The target is a STAS domain-containing protein from Cerasicoccus.

Target sequence: MITAENTNGTLILTIEARTLEAANAVAIKQAMQEAIGTPGGAVVVDLRQVELIDSAGVGVLLGINKYNQEKVALRNAGREVMSVLKLLRLQRLLLIEGA

Starting binder: SLKKELDKLFKEFFNVVAELGKKANDDDEEIVSEAQEYLIEVADIYLDVSQSNNPEELKEAIKEIRKYLKKVKKLLEEVIKRNQ

Structure prediction before any mutation:
């Protein structure tokens, strides 16, 4: 479950779930890939609603970044999500907006 | 079951990468980068087959993730040695 919106040439993908985890990871990844379509554009993933992320959820973010072939920006990641990303040192691999 | 083994293996892999990130310092950037590349590949494998009921696909994914797990454990050992 995601919402896709184009704003000023940027595709903004909002994850419409309070968790990004094994139970919904495949569905969310597929929806984001479908919304992106042709790789290479400017994409932002908005994490404002995501309160928890597990290993599968991290896999979704890494997979979308790889699929798009251009770095995907992460927007509005909460404290818990940021803690996981920092633990894995992923803040250099994933573009975090406002950093 | 094969799905249970796959889930356990992916969690173990994730935990090793997390431990590596915890123990690494600024001098270990190349080792961290290599572990992150393995995480990207393992996550792709896992998500591709996580909803599969095909035993052959599950067995192949388990075999591949075990190979990556051996590699990332060696990287963790290297980080531990370098930072003793």
């Amino acid at each position: 479950m995601i919402t896709a919106e184009n704003t000023n040439g940027t595709l903004i993908l909002t994850i419409e779930a309070r968790t990004l985890e094994a139970a919904n990871a495949v569905a969310i990844k597929q929806a984001m890939q479908e919304a992106i379509g042709t790789p290479g554009g400017a994409v932002v993933v908005d994490l404002r609603q995501v309160e928890l992320i597990d290993s599968a959820g991290v896999g979704v973010l890494l997979g979308i970044n790889k699929y798009n072939q251009e770095k995907v920006a992460l927007r509005n990641a909460g404290r818990e999500v940021m803690s996981v990303l920092k633990l894995l040192r992923l803040q250099r691999l994933l573009l975090i907006e406002g950093a | 079951s094969l799905k249970k083994e796959l889930d356990k293996l992916f969690k173990e892999f994730f935990n090793v990468v997390a431990e590596l990130g915890k123990k690494a310092n600024d001098d270990d950037e190349e080792i961290v980068s290599e572990a992150q590349e393995y995480l990207i590949e393992v996550a792709d494998i896992y998500l591709d087959v996580s909803q599969s009921n095909n035993p052959e696909e599950l067995k192949e994914a388990i075999k591949e993730i075990r190979k990556y797990l051996k590699k990332v454990k060696k990287l963790l050992e290297e980080v531990i040695k370098r930072n003793q």

Every structure and every effect on binding described here comes from a computational prediction, not from a measurement.

The first mutant changes the binder's Ile40 to Ala and Leu47 to Asn, both in helix 2. Ile40 rests against the target's Leu62 and Leu93, and Leu47 covers its Gly59 and Val60. The pair is predicted to make the binder much less potent than the starting design. Ala40 hardly reaches Leu62, while Asn47 meets the target's Lys29 and hydrogen-bonds to the Gly59 backbone. That bond probably cannot repay the loss of nonpolar surface.

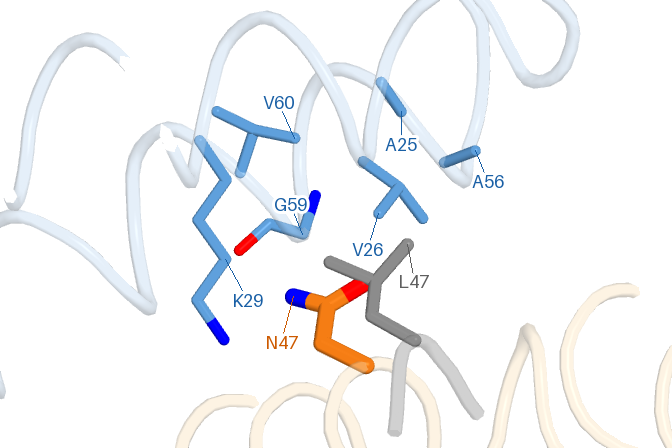
Leu47 to Asn near the target's Lys29, Gly59 and Val60, with the old side chain gray, the new one orange and target residues blue. Throughout, dashed lines are the polar contacts of just the one model drawn; a bond that most other predictions lack is treated as absent in the text.

Next come Phe14 to Leu, in helix 1, and Leu47 to Val. Phe14 spans the target's Ser55, Val58 and Leu88, and Leu47 lies over Gly59 and Val60. The target is expected to be bound far worse than by the starting design. Leu14 keeps only Ser55, and Val47 only Gly59. Both are still hydrophobic, so the likely problem is their shorter reach.

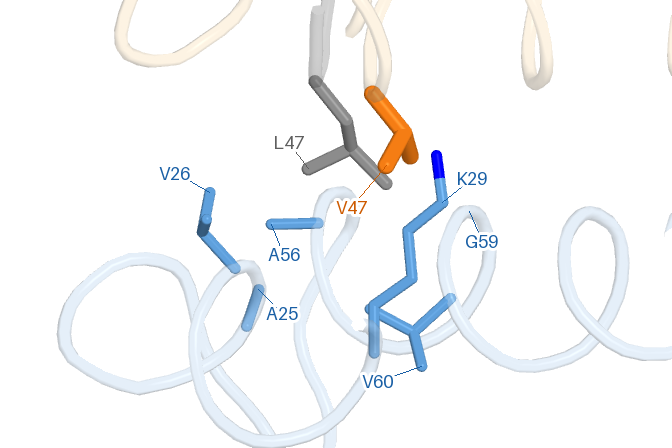
Leu47 to Val, with the target's Gly59 and Val60.

Another mutant combines Lys22 to Ile with Leu47 to Met. Lys22 only brushes the target's Leu87 and Arg89, while Leu47 has its Gly59 and Val60 contacts. Predicted affinity is much lower. Ile22 settles against Leu87, but Met47 shifts to the target's Ala25 and Val26. Salt bridges from the binder's Glu41 to Lys66 and Asp44 to Lys29 also disappear, suggesting that helix 2 sits less well.

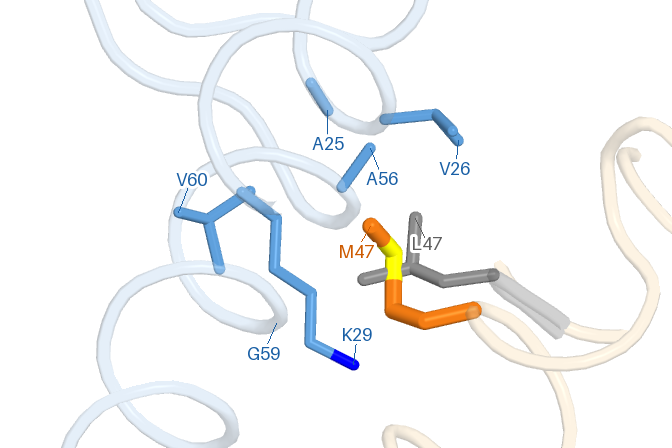
Leu47 to Met, with the target's Ala25, Val26, Gly59 and Val60.

Now take Ala24 to Lys and Asp44 to Glu. Ala24, in a loop, makes a backbone hydrogen bond to the target's Arg89, and Asp44 forms salt bridges with its Lys29 and Lys66. These mutations may leave the binder less potent than the starting design, by prediction. Lys24 loses the backbone bond, and Glu44 retains only Lys66. A positive charge beside arginine could be unfavorable, and the longer acid may fit poorly between the lysines.

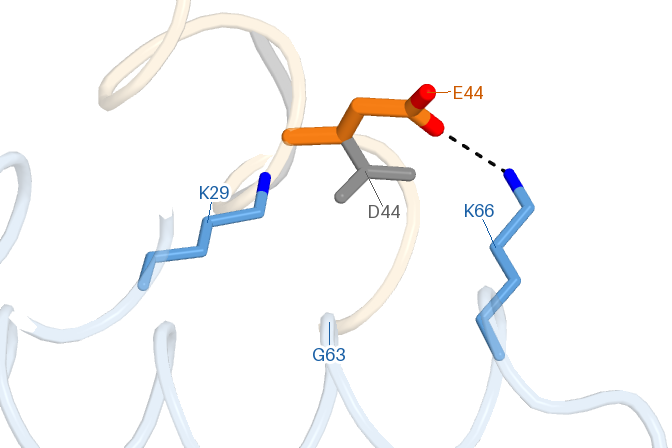
Asp44 to Glu, with the target's Lys29 and Lys66.

The next pair is Phe10 to His and Ile40 to Asp. Phe10, in helix 1, leans on the target's Ser55, and Ile40 on Leu62 and Leu93. Modelled binding is far worse. His10 hydrogen-bonds to Ser55, while Asp40 abandons the leucines for a salt bridge with Lys66, which loses its bridge to the binder's Glu41. Asp40 thus seems to trade hydrophobic contact for a charge pair the binder already had.

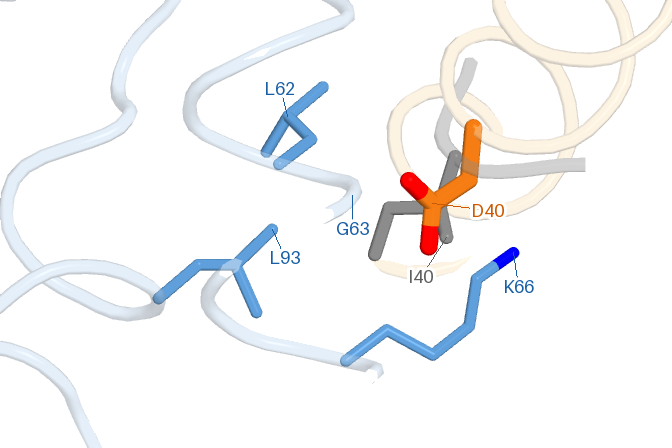
Ile40 to Asp, with the target's Leu62, Lys66 and Leu93.

Phe10 to Tyr comes with Ala18 to Val, also in helix 1. The old residues touch the target's Ser55 and Leu87, respectively. Computed affinity is much higher, and this becomes the best design so far, so both mutations carry forward. Tyr10 stays against Ser55 and adds a hydrogen bond to its backbone, while Val18 reaches Leu88 as well as Leu87. Each plausibly helps by extending an existing contact, though their shares cannot be separated.

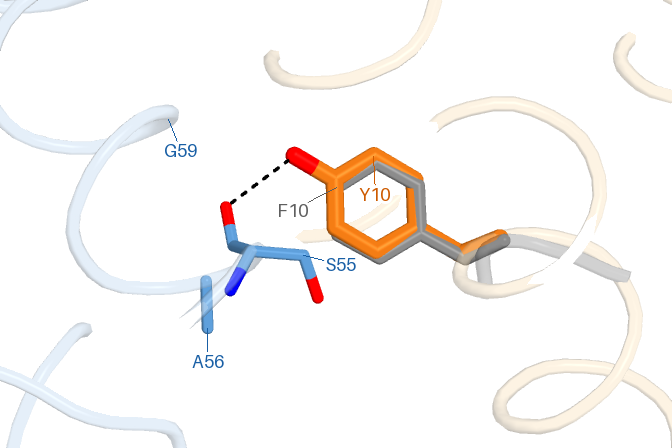
Phe10 to Tyr, with the target's Ser55, Ala56 and Gly59.

On that background come Ala43 to Val and Gln51 to Tyr. Ala43, in helix 2, grazes the target's Gly59, and Gln51, in the following loop, touches Val26. The binder is predicted to become much less potent than the best design so far. Val43 contacts Gly59 and Leu62, and Tyr51 adds the target's Gln30. However, the binder's Asp44 loses Lys29 and its Leu47 loses Val60, so the added bulk may displace helix 2.

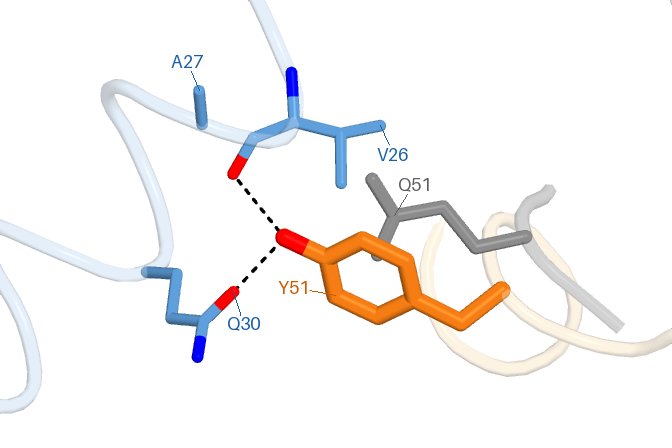
Gln51 to Tyr near the target's Val26 and Gln30, with the old binder laid onto the new pose.

The following mutant has Tyr10 to Asn and Lys22 to Thr. Tyr10 rests on the target's Ser55 and bonds to its backbone, and Lys22 now lies against Leu87. The target is expected to be bound far worse. Asn10 hydrogen-bonds to Ser55 without covering it, and Thr22 scarcely reaches Leu87 or Arg89. A hydrogen bond alone is probably no substitute for the ring, although the shorter residue at 22 may contribute.

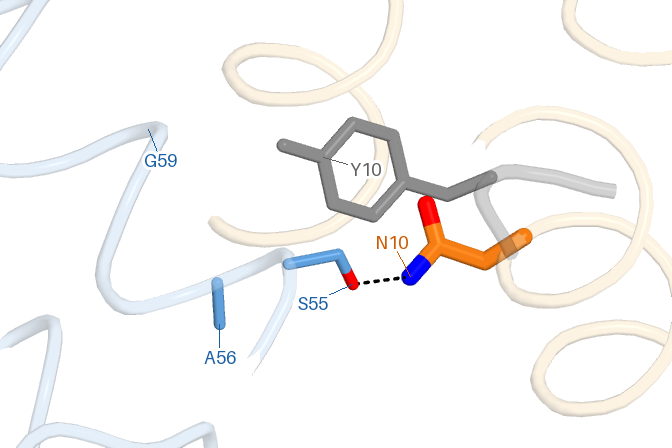
Tyr10 to Asn, with the target's Ser55, Ala56 and Gly59.

Then there are Lys11 to Gln, in helix 1, and Val32 to Met, in helix 2. Lys11 skims the target's Ser55, and Val32 sits against Arg89. Predicted affinity is similar, and neither is kept. Gln11 gains a hydrogen bond to Ser55, and Met32 preserves the Arg89 contact. The new bond may be worth little because water can satisfy the same groups.

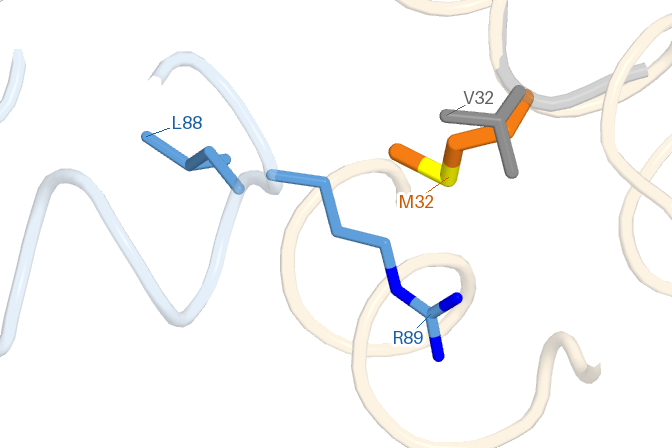
Val32 to Met, with the target's Leu88 and Arg89.

Gln36 to Asp is paired with Asp44 to Ser. Gln36, in helix 2, hydrogen-bonds to the target's backbone at Leu88 and Arg89 and touches Leu90, while Asp44 bridges Lys29 and Lys66. In the prediction, the binder becomes much less potent. Asp36 gives up the backbone bonds and lies against Leu90 and Leu93, and Ser44 has no lasting contact. A charge among leucines and the missing salt bridges are both likely costs.

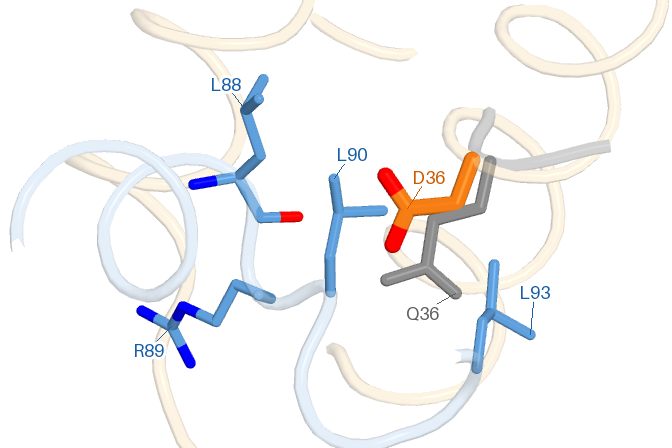
Gln36 to Asp, with the target's Leu88, Arg89, Leu90 and Leu93.

Next, Gly21 to Trp accompanies Ile40 to Asp. Gly21, in helix 1, makes a backbone hydrogen bond to the target's Arg89, and Ile40 contacts Leu62 and Leu93. Binding is computed to be far worse than with the best design so far. Trp21 keeps the bond and touches Leu88, but the binder's Val17 and Gln36 lose Leu88, and its Val32 loses Arg89. The ring probably crowds this region, while Asp40 makes only glancing contact with Leu62 and Lys66.

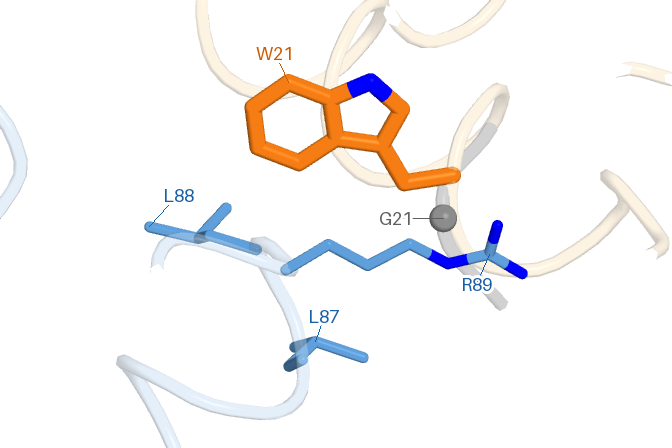
Gly21 to Trp, with the target's Leu87, Leu88 and Arg89.

Another mutant brings Ala24 to Trp and Leu39 to Trp. Ala24 has its backbone bond to the target's Arg89, and Leu39, in helix 2, meets Leu62. Expected affinity is much lower. Trp24 lies against Leu88 and Arg89 without that bond, and Trp39 reaches Val58, Leu62, Leu88 and Leu90. Meanwhile the binder's Val17 loses Leu88, and its Val18 loses Leu87 and Leu88. The large rings appear to make their contacts at the expense of helix 1.

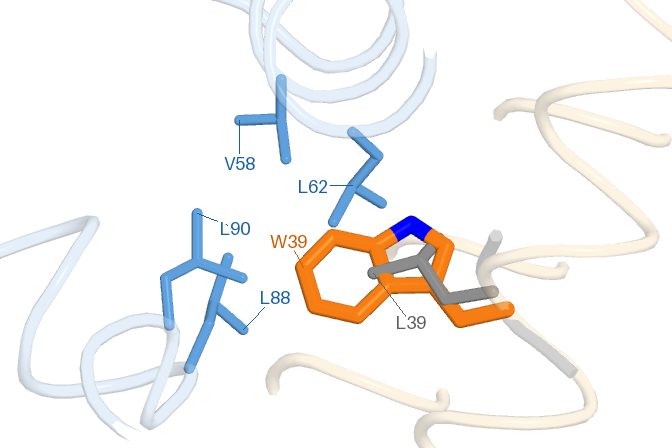
Leu39 to Trp, with the target's Val58, Leu62, Leu88 and Leu90.

Now consider Asn25 to Trp and Ile40 to Val. Asn25, in a loop, is only loosely near the target's Arg89, while Ile40 touches Leu62 and Leu93. The binder is predicted to be about equally potent, and neither mutation is kept. Trp25 remains peripheral, and Val40 holds Leu62 while exchanging Leu93 for Lys66. Position 40 seems to tolerate a smaller branched residue that still reaches Leu62.

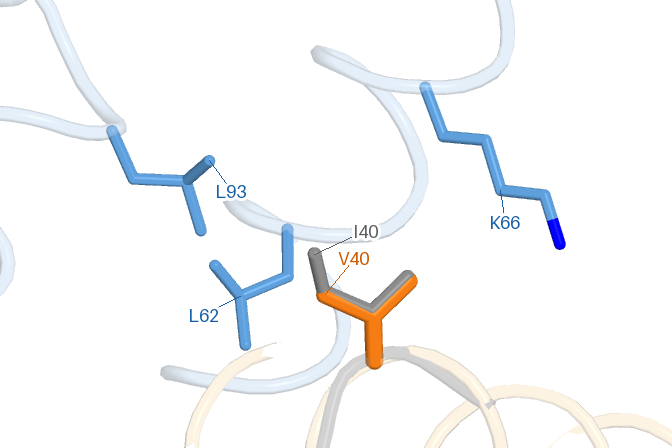
Ile40 to Val, with the target's Leu62, Lys66 and Leu93.

Gln36 to Leu comes with Ile40 to Thr. Gln36 touches the target's Leu90 and bonds to the Leu88 and Arg89 backbone, and Ile40 rests on Leu62 and Leu93. The target is expected to be bound better, so both carry forward in the new best design so far. Leu36 forgoes the hydrogen bonds and nestles against Leu90, Arg92 and Leu93, while Thr40, like valine, contacts Leu62 and Lys66. The binder's Glu29 adds a backbone hydrogen bond and closer contact to its salt bridge with Arg92, and its Ser33 also bonds to that arginine. Better hydrophobic fit and a better-held Arg92 plausibly explain the gain, though neither mutation is tested alone.

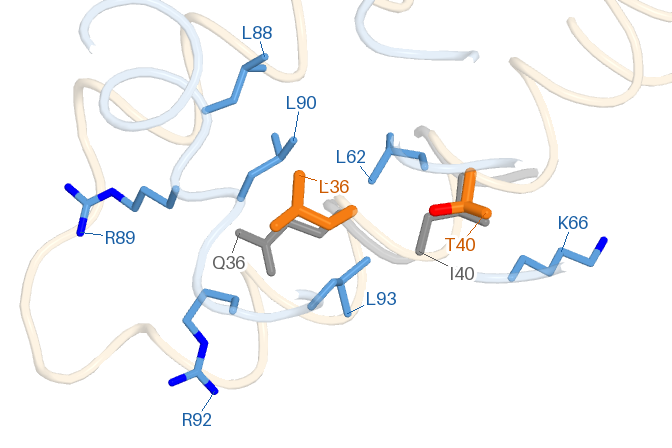
Gln36 to Leu and Ile40 to Thr, with the target's Leu62, Lys66 and Leu88 to Leu90, plus Arg92 and Leu93.

The next mutant has Glu29 to Asp and Ser33 to Asp, both in helix 2. Glu29 holds the target's Arg92 through a salt bridge and a backbone hydrogen bond, and Ser33 hydrogen-bonds to it too. Modelled affinity is similar, and neither is kept. Both aspartates form salt bridges with Arg92, but the backbone bond goes, and the binder's Leu36 loses Leu90 and Arg92. The gains and losses may simply cancel.

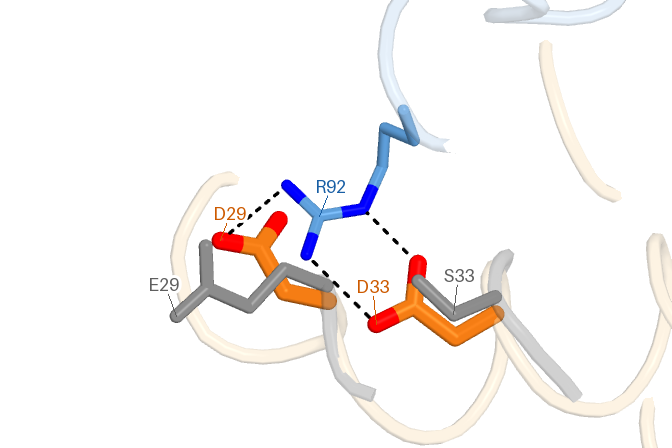
Glu29 to Asp and Ser33 to Asp, with the target's Arg92.

Glu29 to Asp is also tried with Glu57 to Ala. Glu29 engages the target's Arg92 as before, while Glu57, in helix 3, has no persistent target contact. Predicted potency is about unchanged, and neither carries forward. Asp29 keeps the salt bridge without the backbone bond, and Ala57 stays out of the interface. Either acid apparently serves at position 29.

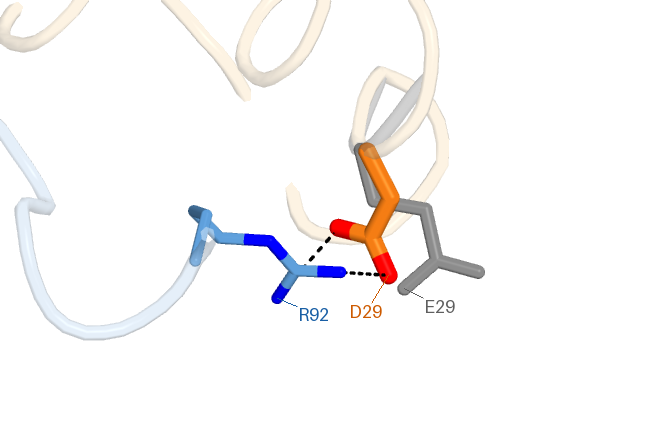
Glu29 to Asp, with the target's Arg92.

Tyr10 to His is combined with Ser50 to Trp. Tyr10 covers the target's Ser55 and bonds to its backbone, while Ser50, in helix 2, just grazes Val26. The target is predicted to be bound far worse than by the best design so far. His10 hydrogen-bonds to Ser55 and touches Ala56, but lacks the backbone bond. Trp50 reaches the target's Ala22, and the binder's Leu47 slides from Gly59 and Val60 to Ala25 and Val26. That shift, also seen with Met47, may account for part of the loss.

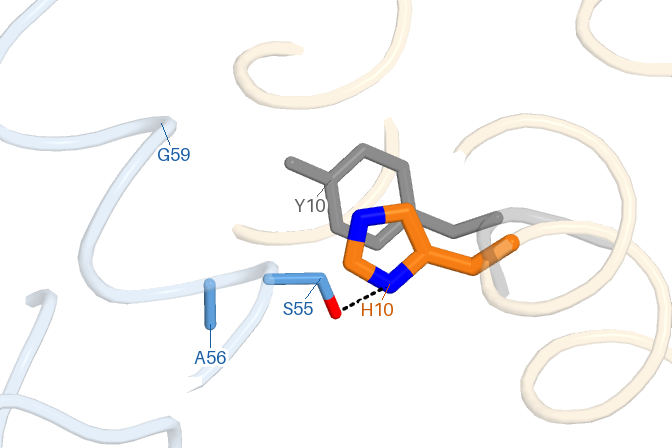
Tyr10 to His, with the target's Ser55, Ala56 and Gly59.

The best design overall carries Phe10 to Tyr, Ala18 to Val, Gln36 to Leu and Ile40 to Thr. It is predicted to bind far better than the starting design, with a confidently modelled interface.

Final binder: SLKKELDKLYKEFFNVVVELGKKANDDDEEIVSEALEYLTEVADIYLDVSQSNNPEELKEAIKEIRKYLKKVKKLLEEVIKRNQ

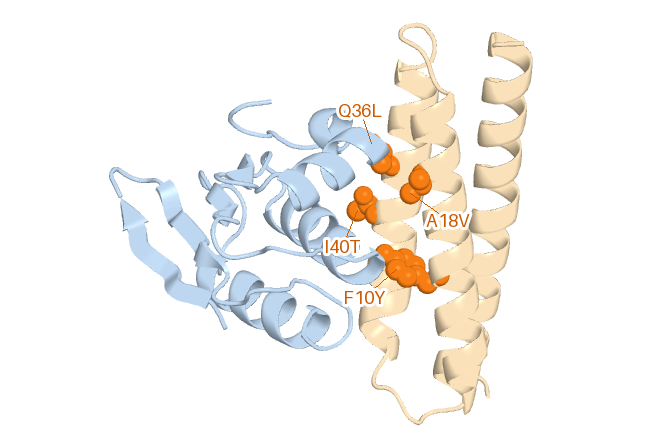
The whole final complex, with the target pale blue, the binder pale orange and side chains that differ from the start as orange spheres.

For this target, the predictions favor snug, mostly hydrophobic contacts supported by well-placed acids, although paired mutations make each preference an inference. On binder helix 1, they favor Tyr10 at the target's Ser55, Phe14 across Val58 and Leu88, and Val18 against Leu87 and Leu88. Small residues at binder positions 21 and 24 suit the backbone bonds to Arg89.

On helix 2, they favor Leu36 against the target's Leu90 and Leu93, Leu39 and an uncharged branched residue at 40 against Leu62, and Leu47 over Gly59 and Val60. Asp44 suits the target's Lys29 and Lys66, with Glu41 also pairing with Lys66, and either acid at 29 suits Arg92.

The predictions argue against aspartate at 36 or 40, histidine or asparagine at 10, and the replacements tried at 44 and 47. They also disfavor added bulk around binder positions 21, 24, 39, 43, 50 and 51, where new contacts repeatedly come with the loss of existing ones.